# A minibinder against a Streptomyces ADF-H domain

The binder covered one face of a helix in an ADF-H domain-containing protein from an unclassified Streptomyces, together with a neighbouring strand and the arginine-rich C-terminus. All structures here were modelled, and every effect on binding is a prediction drawn from them, not a measurement.

Target: MSNPFTVDDRCVEAFRELQADRYTNAVFYRLSESAGSCIVERLANLRHEDLLRGLPPDEPRIVAYDLAFATVDGVRQSKVLLILWLPSGTMPQSATLYRRAHAALGVLLEGSHLPLHVREIGELGYYDLVAFARRRRR

Starting binder, 82 residues: QLVVISNPSSGEARIEDENGTVYGTMTYEKKGTVTMTFTFGDTTITITYDNDDDDDDDDLFEYYFYAFLYLFEQFVLFVRSR

Predicted starting complex, target first:
Amino acid sequence: MSNPFTVDDRCVEAFRELQADRYTNAVFYRLSESAGSCIVERLANLRHEDLLRGLPPDEPRIVAYDLAFATVDGVRQSKVLLILWLPSGTMPQSATLYRRAHAALGVLLEGSHLPLHVREIGELGYYDLVAFARRRRR
Amino acid sequence: QLVVISNPSSGEARIEDENGTVYGTMTYEKKGTVTMTFTFGDTTITITYDNDDDDDDDDLFEYYFYAFLYLFEQFVLFVRSR
């Protein structure tokens, strides 16, 4: 165990901005070039279609995404999804590092959030994510 | 001093020193819900979630398994820094 994996302090700070700032609904995370740390790539205010376009088709990412939806009764609410984007074809070593980073973020990011692994853009349909978020209410 | 020994095929993990003394373990059980139990020292952490969606269940298991490893690695670093 020569150099431990770290989560850059900005990762937690950016998540707090998502929670506090009406104009931020997404934080994109990636591993540093050495893969020794998880770092913030960018903060964004995305329409759902922009989330889909924002994911590199052949590179993994982690995205904290504030999904806004209505309940079956028409009441508005939101859920923060902690998305692990692992496109098929990702090298096994890279996939393992991103799974570790995803879980480490899950431990460190305070507040309610739901982990989700995504392997294809087709899994990110708006209504599919809403169904997912409603199932995890329990 | 301390190392993490994991068995990916069974989802079991042990935390050992150089002499093979076990300081922590993880086990799991799937019966309608998934229950994962992590034990190190006098501390036991239990995680439970529903087991009624095939893809989500495997992904959640991996998520919590790696969350445990992260917490344990932070514990080992803390012990070694003292």

At the start, the binder's single helix made the contacts. Its Y63 lay against target H102, A103, G106 and P115, its Y66 against R99 and R100, its Y70 against A104, V107 and L108, and its L71 against V107. Binder D59, E62 and E73 formed salt bridges with target R119, R99 and R100, respectively. Mutations below are all in the binder, and each candidate was made from the running best and compared with it.

1. Y63L left predicted binding about the same. Leucine kept the tyrosine's contacts with target A103 and P115 but no longer reached H102 or G106. The pose shifted, and binder D59 lost its hold on target H117 and R119. The contacts do not explain why these losses cost so little. The starting design remained the running best.

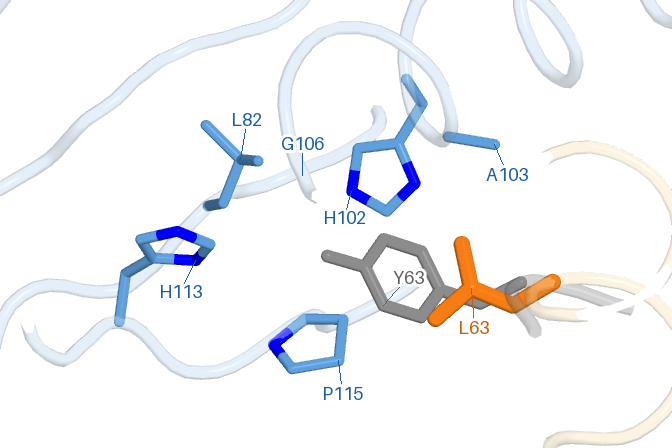
Y63L near target H102, A103, G106 and P115, with the old side chain gray, the new one orange and target residues blue. Dashes in these pictures mark polar contacts in a single prediction; only those that persist from model to model count as bonds in the text.

2. Y63Q gave a far poorer predicted binder. The ring that had spanned target H102, A103, G106 and P115 became a flexible amide, and the complex could not be modelled with confidence. Since leucine had been tolerated, this largely nonpolar patch probably suited a polar group badly.

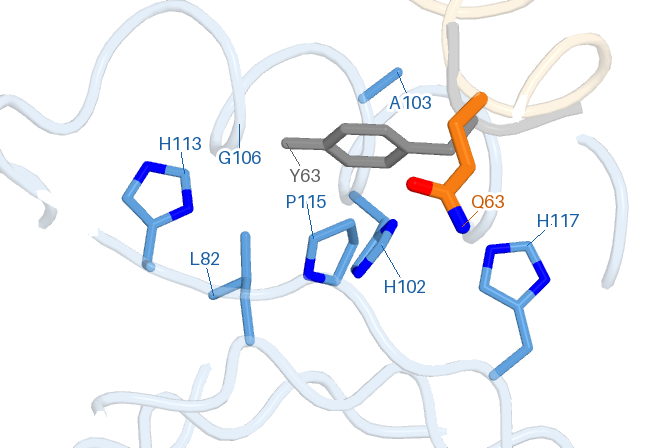
Y63Q among target H102, A103, G106 and P115.

3. With D56G, predicted binding was essentially unchanged. Neither aspartate nor glycine at this loop position touched the target consistently. Neighbouring binder D55 gained a salt bridge with target R135, to no evident benefit, and the mutation was not kept.

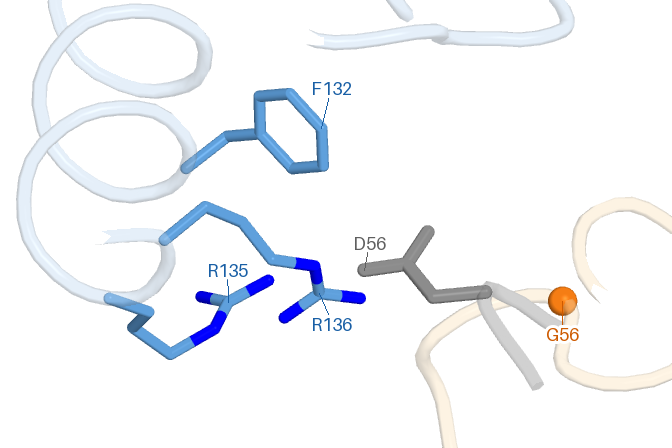
D56G near target F132, R135 and R136.

4. E62Q made neither a better nor a poorer predicted binder. The glutamate had rested against target R99 and formed a salt bridge with it, whereas glutamine offered a hydrogen bond. A neutral polar partner apparently served this arginine about as well. E62 stayed.

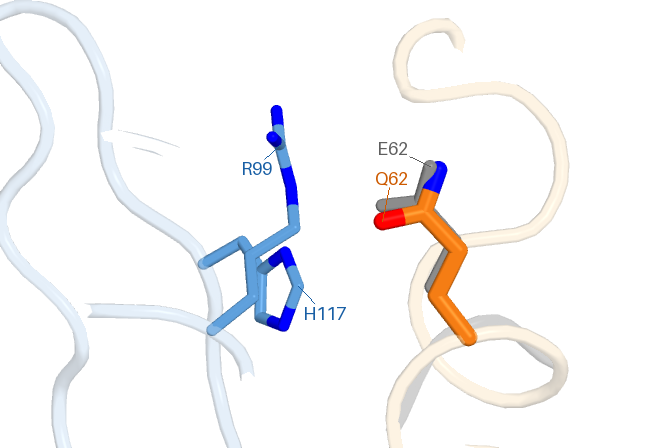
E62Q with target R99 and H117.

5. S9K produced a far better predicted binder and became the running best. Neither serine nor lysine in this loop had a lasting contact with the target. The pose shifted, bringing binder Y70 against target F5 and parting binder D59 from H117 and R119. The effect was presumably indirect, and these changes do not account for its size.

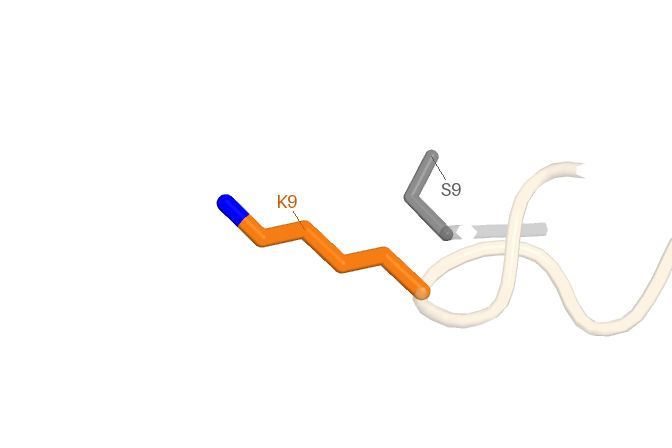
S9K, with the old binder laid onto the new pose and no target residue close enough to be drawn.

6. I5E+F40A was a better predicted binder and was carried forward. Both positions lay in binder strands, without persistent target contacts before or after. Binder D59 regained its packing and hydrogen bond with target H117, perhaps through a small adjustment of the fold. Neither mutation was tried alone, so the gain belongs to the pair.

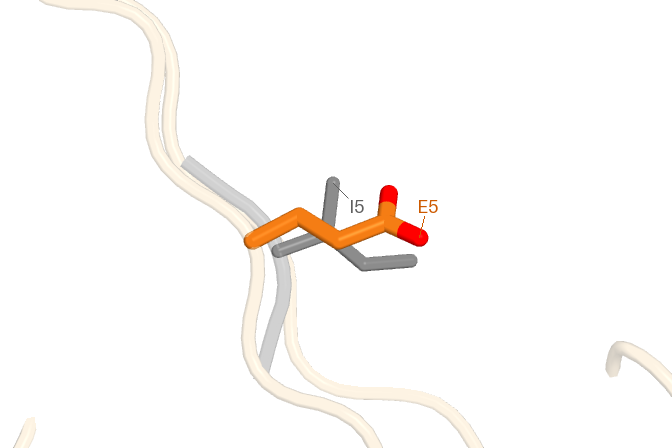
I5E, with no target residue close enough to be drawn.

7. D52M yielded a comparable predicted binder and was not retained. In this loop, aspartate had hydrogen-bonded to the backbone of target R137. Methionine gave up that bond but lay along R136, R137 and R138, whose side chains have nonpolar stems. The new packing may have roughly offset the lost bond.

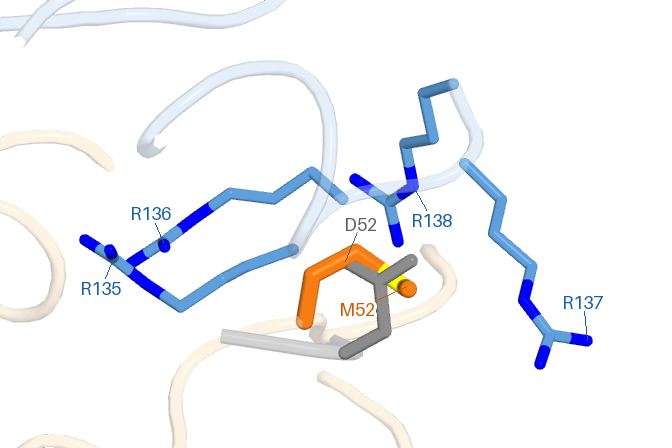
D52M beside target R135, R136, R137 and R138.

8. E62F+A67F made a far poorer predicted binder, for which no reliable pose emerged. Binder E62 had paired with target R99, while A67 had only grazed A103 and V107. One phenylalanine removed a polar partner from the arginine, and the other may have crowded the space between the helices. Either or both could have been responsible.

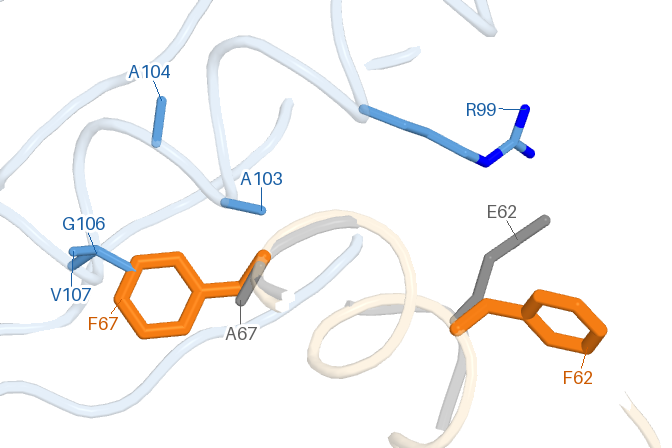
E62F+A67F laid onto the earlier design's pose, near target R99, A103 and V107.

9. D52E gave a better predicted binder, which took over as the running best. Longer by one methylene, glutamate kept the hydrogen bond to the backbone of target R137, added one to that of R138, and rested against R136 and R137. Binder D50 gained a backbone hydrogen bond with R138 and L60 met target P115, although D59 lost its hydrogen bond to H117. Glutamate seemed to combine the reach of methionine with the hydrogen bonding of aspartate.

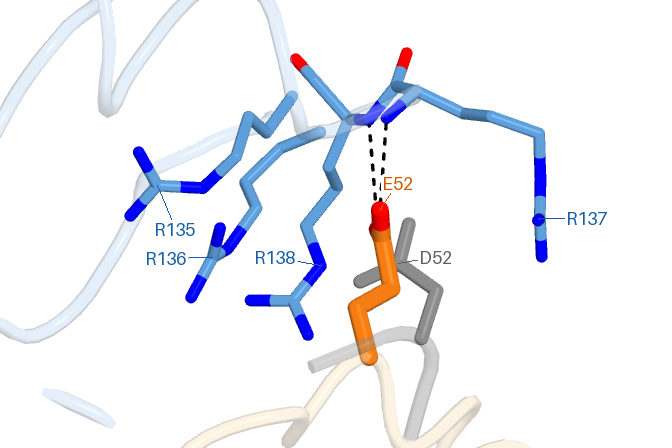
D52E beside target R135, R136, R137 and R138.

10. Y66V was a much poorer predicted binder. The tyrosine had by now covered target T96, R99 and R100, whereas valine reached only R100 and A103. Binder E52 also lost contacts with R136 and R137, and new salt bridges from binder D55 and D58 did not compensate. A broad ring probably lies along arginine side chains better than a short, branched group, and valine is also less favourable in a helix.

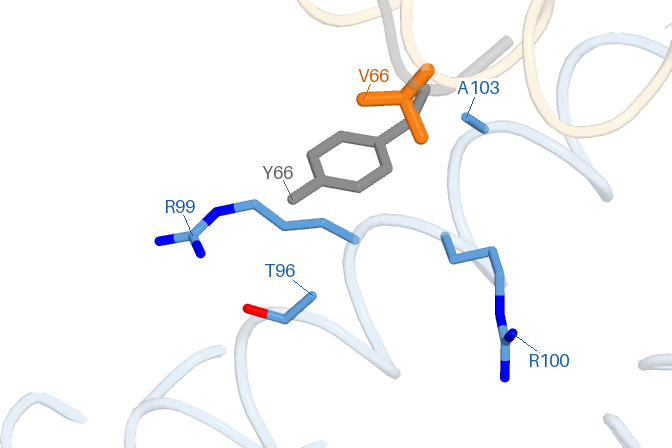
Y66V with target T96, R99, R100 and A103.

11. Y70V likewise gave a far poorer predicted binder. Tyrosine had stretched across target A104, V107 and L108, but valine touched A104 alone. No other contact changed, which suggests that nonpolar character was not enough without the size to cover this hydrophobic patch.

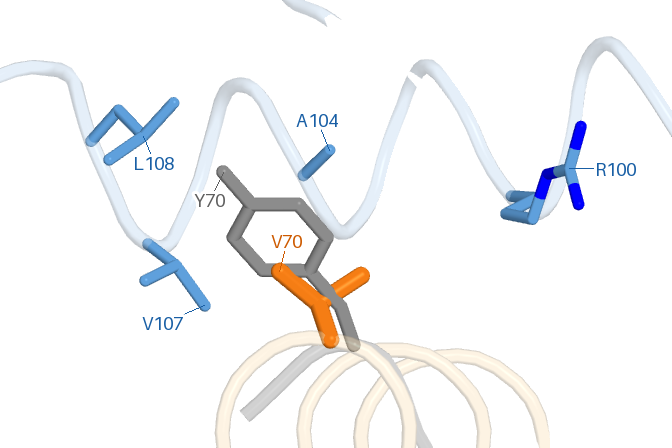
Y70V facing target A104, V107 and L108.

12. Y63M resulted in a far poorer predicted binder. Of the tyrosine's partners, target H102, A103 and P115, methionine retained only P115. Binder L60 came away from P115, and binder D50 and D54 lost bonds to R138 and R136. A flexible chain apparently could not replace the flat ring, which may also have helped position the nearby loop.

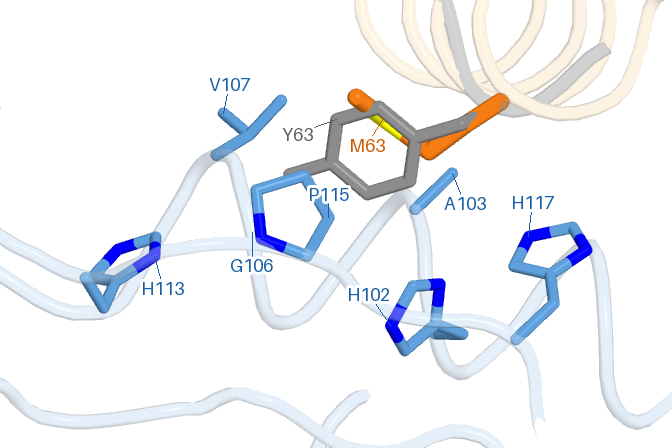
Y63M among target H102, A103 and P115.

13. Y63W+Y70L was a far poorer predicted binder, and its placement on the target was uncertain. The two tyrosines had covered target H102, A103 and P115 on one side and A104, V107 and L108 on the other. Tryptophan may have been too bulky or leucine too short, but their effects could not be separated.

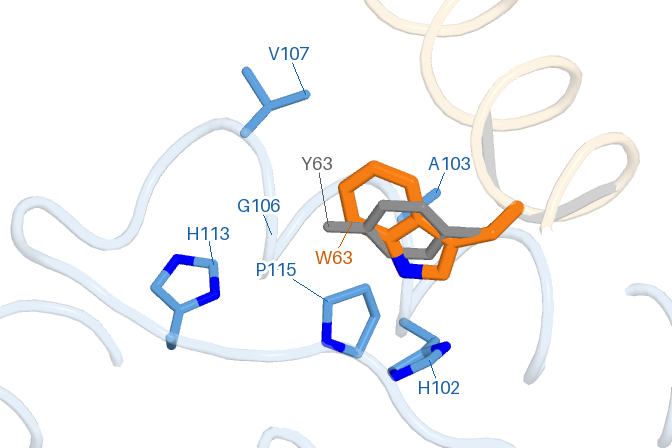
Y63W laid onto the earlier design's pose, near target H102, A103 and P115.

14. Y63L, tried again on the current running best, made a far poorer predicted binder. As in candidate 1, leucine kept target A103 and P115 and lost H102. This time binder D50 and E52 also lost contacts with the target's C-terminal arginines, despite new ones from D53 and D55 to R136. The ring may have mattered more once that loop arrangement was in place. Tolerance of a mutation in one background did not carry over to another.

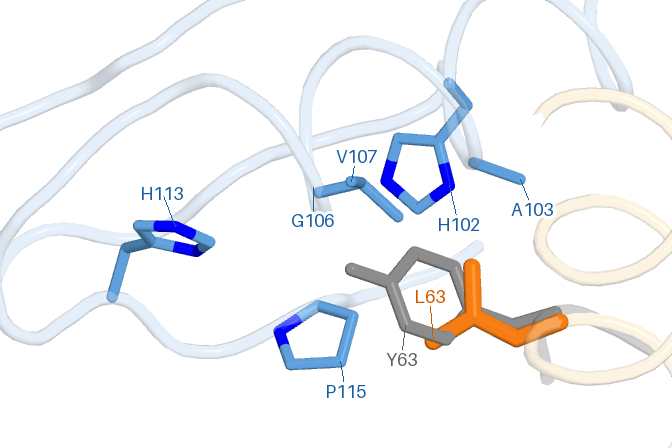
Y63L with target H102, A103 and P115.

15. L71F led to a much poorer predicted binder. Phenylalanine touched target V107, as leucine had, and found no additional partner. Binder D50 and E52 lost contacts with R136, R137 and R138, while D53 and D58 picked up others in that stretch. The larger ring may have altered how the helix sat, with consequences for the distant loop.

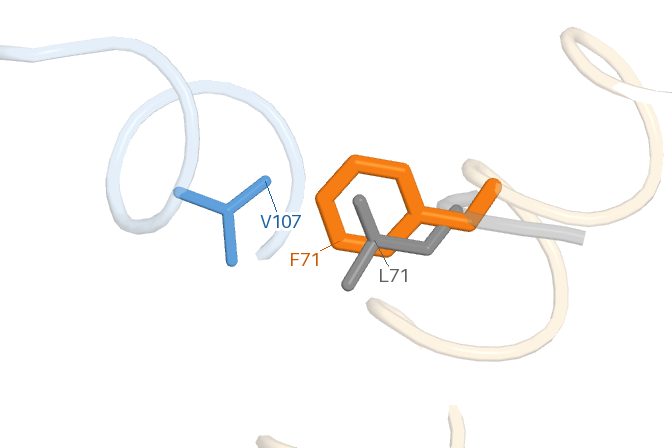
L71F against target V107.

16. L71Q also gave a far poorer predicted binder. Glutamine still met target V107 and nothing else changed, so the contacts alone do not explain the drop. An amide is a poor match for valine, and together with candidate 15 this suggested that both leucine's shape and its hydrophobicity counted.

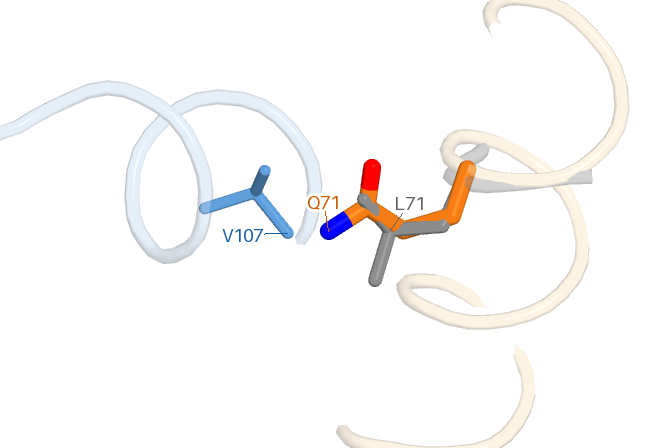
L71Q against target V107.

17. With Y64L, the design became a far poorer predicted binder. The tyrosine had only brushed target R138, and leucine made no consistent contact. Yet binder D50, E52 and D54 lost interactions with R138, R136 and R135, respectively. Y64 may therefore have supported the acidic loop more than it bound the target itself.

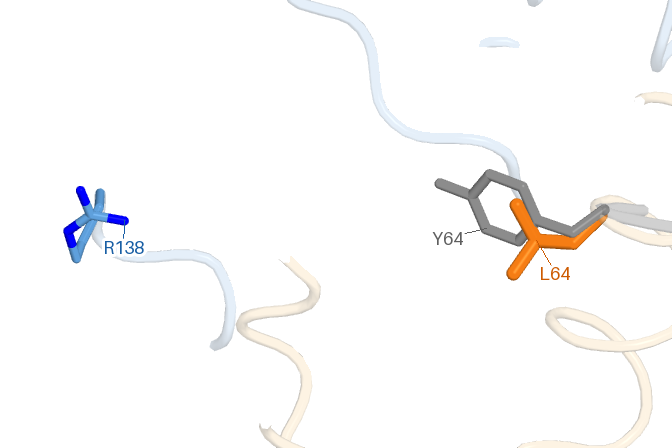
Y64L near target R138.

18. A67G was a poorer predicted binder. Glycine, like alanine, made only slight contact with target A103 and V107. Binder Y49 gained contacts with V107 and Y70 with F5, but D50, E52 and D59 lost interactions with R138, R137 and R119. Removing the methyl group may have loosened the helix or changed its seating.

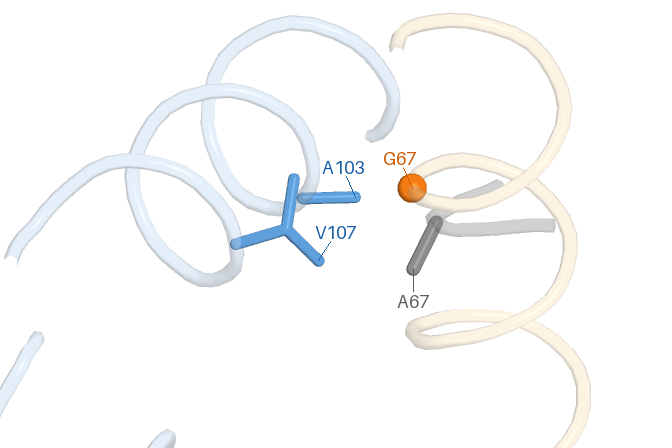
A67G facing target A103 and V107.

The best design overall was candidate 9, which carried I5E+S9K+F40A+D52E. It was a far better predicted binder than the start, and its interface was modelled with confidence.

Final binder: QLVVESNPKSGEARIEDENGTVYGTMTYEKKGTVTMTFTAGDTTITITYDNEDDDDDDDLFEYYFYAFLYLFEQFVLFVRSR

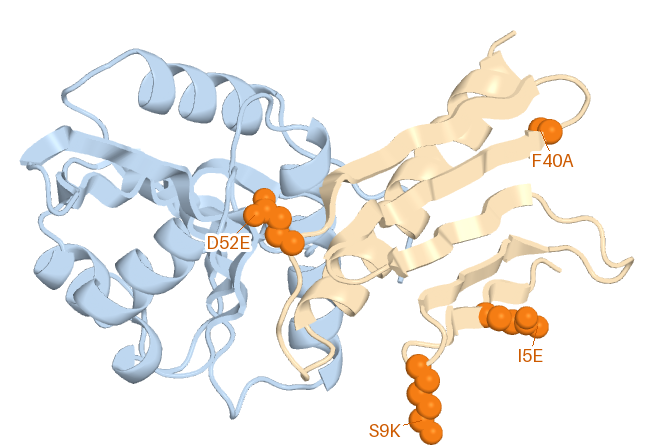
The final complex, with the target pale blue, the binder pale orange and the side chains that differ from the start as orange spheres.

On this target, the predictions favoured a helix presenting three tyrosines: binder Y63 against target H102, A103 and P115, Y66 along T96, R99 and R100, and Y70 across A104, V107 and L108. Beside target V107 they preferred leucine at binder position 71 and alanine at 67. Binder Y64 was worth keeping despite its marginal contact.

Around this core, the target's arginines were matched by acidic binder residues: E52, with the reach to bond to the backbone of R137 and R138, D54 at R135 and R136, D59 at R119, and E62 at R99, where glutamine also served in the starting design. Away from the interface, the models favoured K9 and the pair E5 and A40, for reasons that remained unclear. They argued against smaller or more flexible replacements for the tyrosines, an amide at 63 or 71, a ring at 71, glycine at 67, and phenylalanines at 62 and 67 together.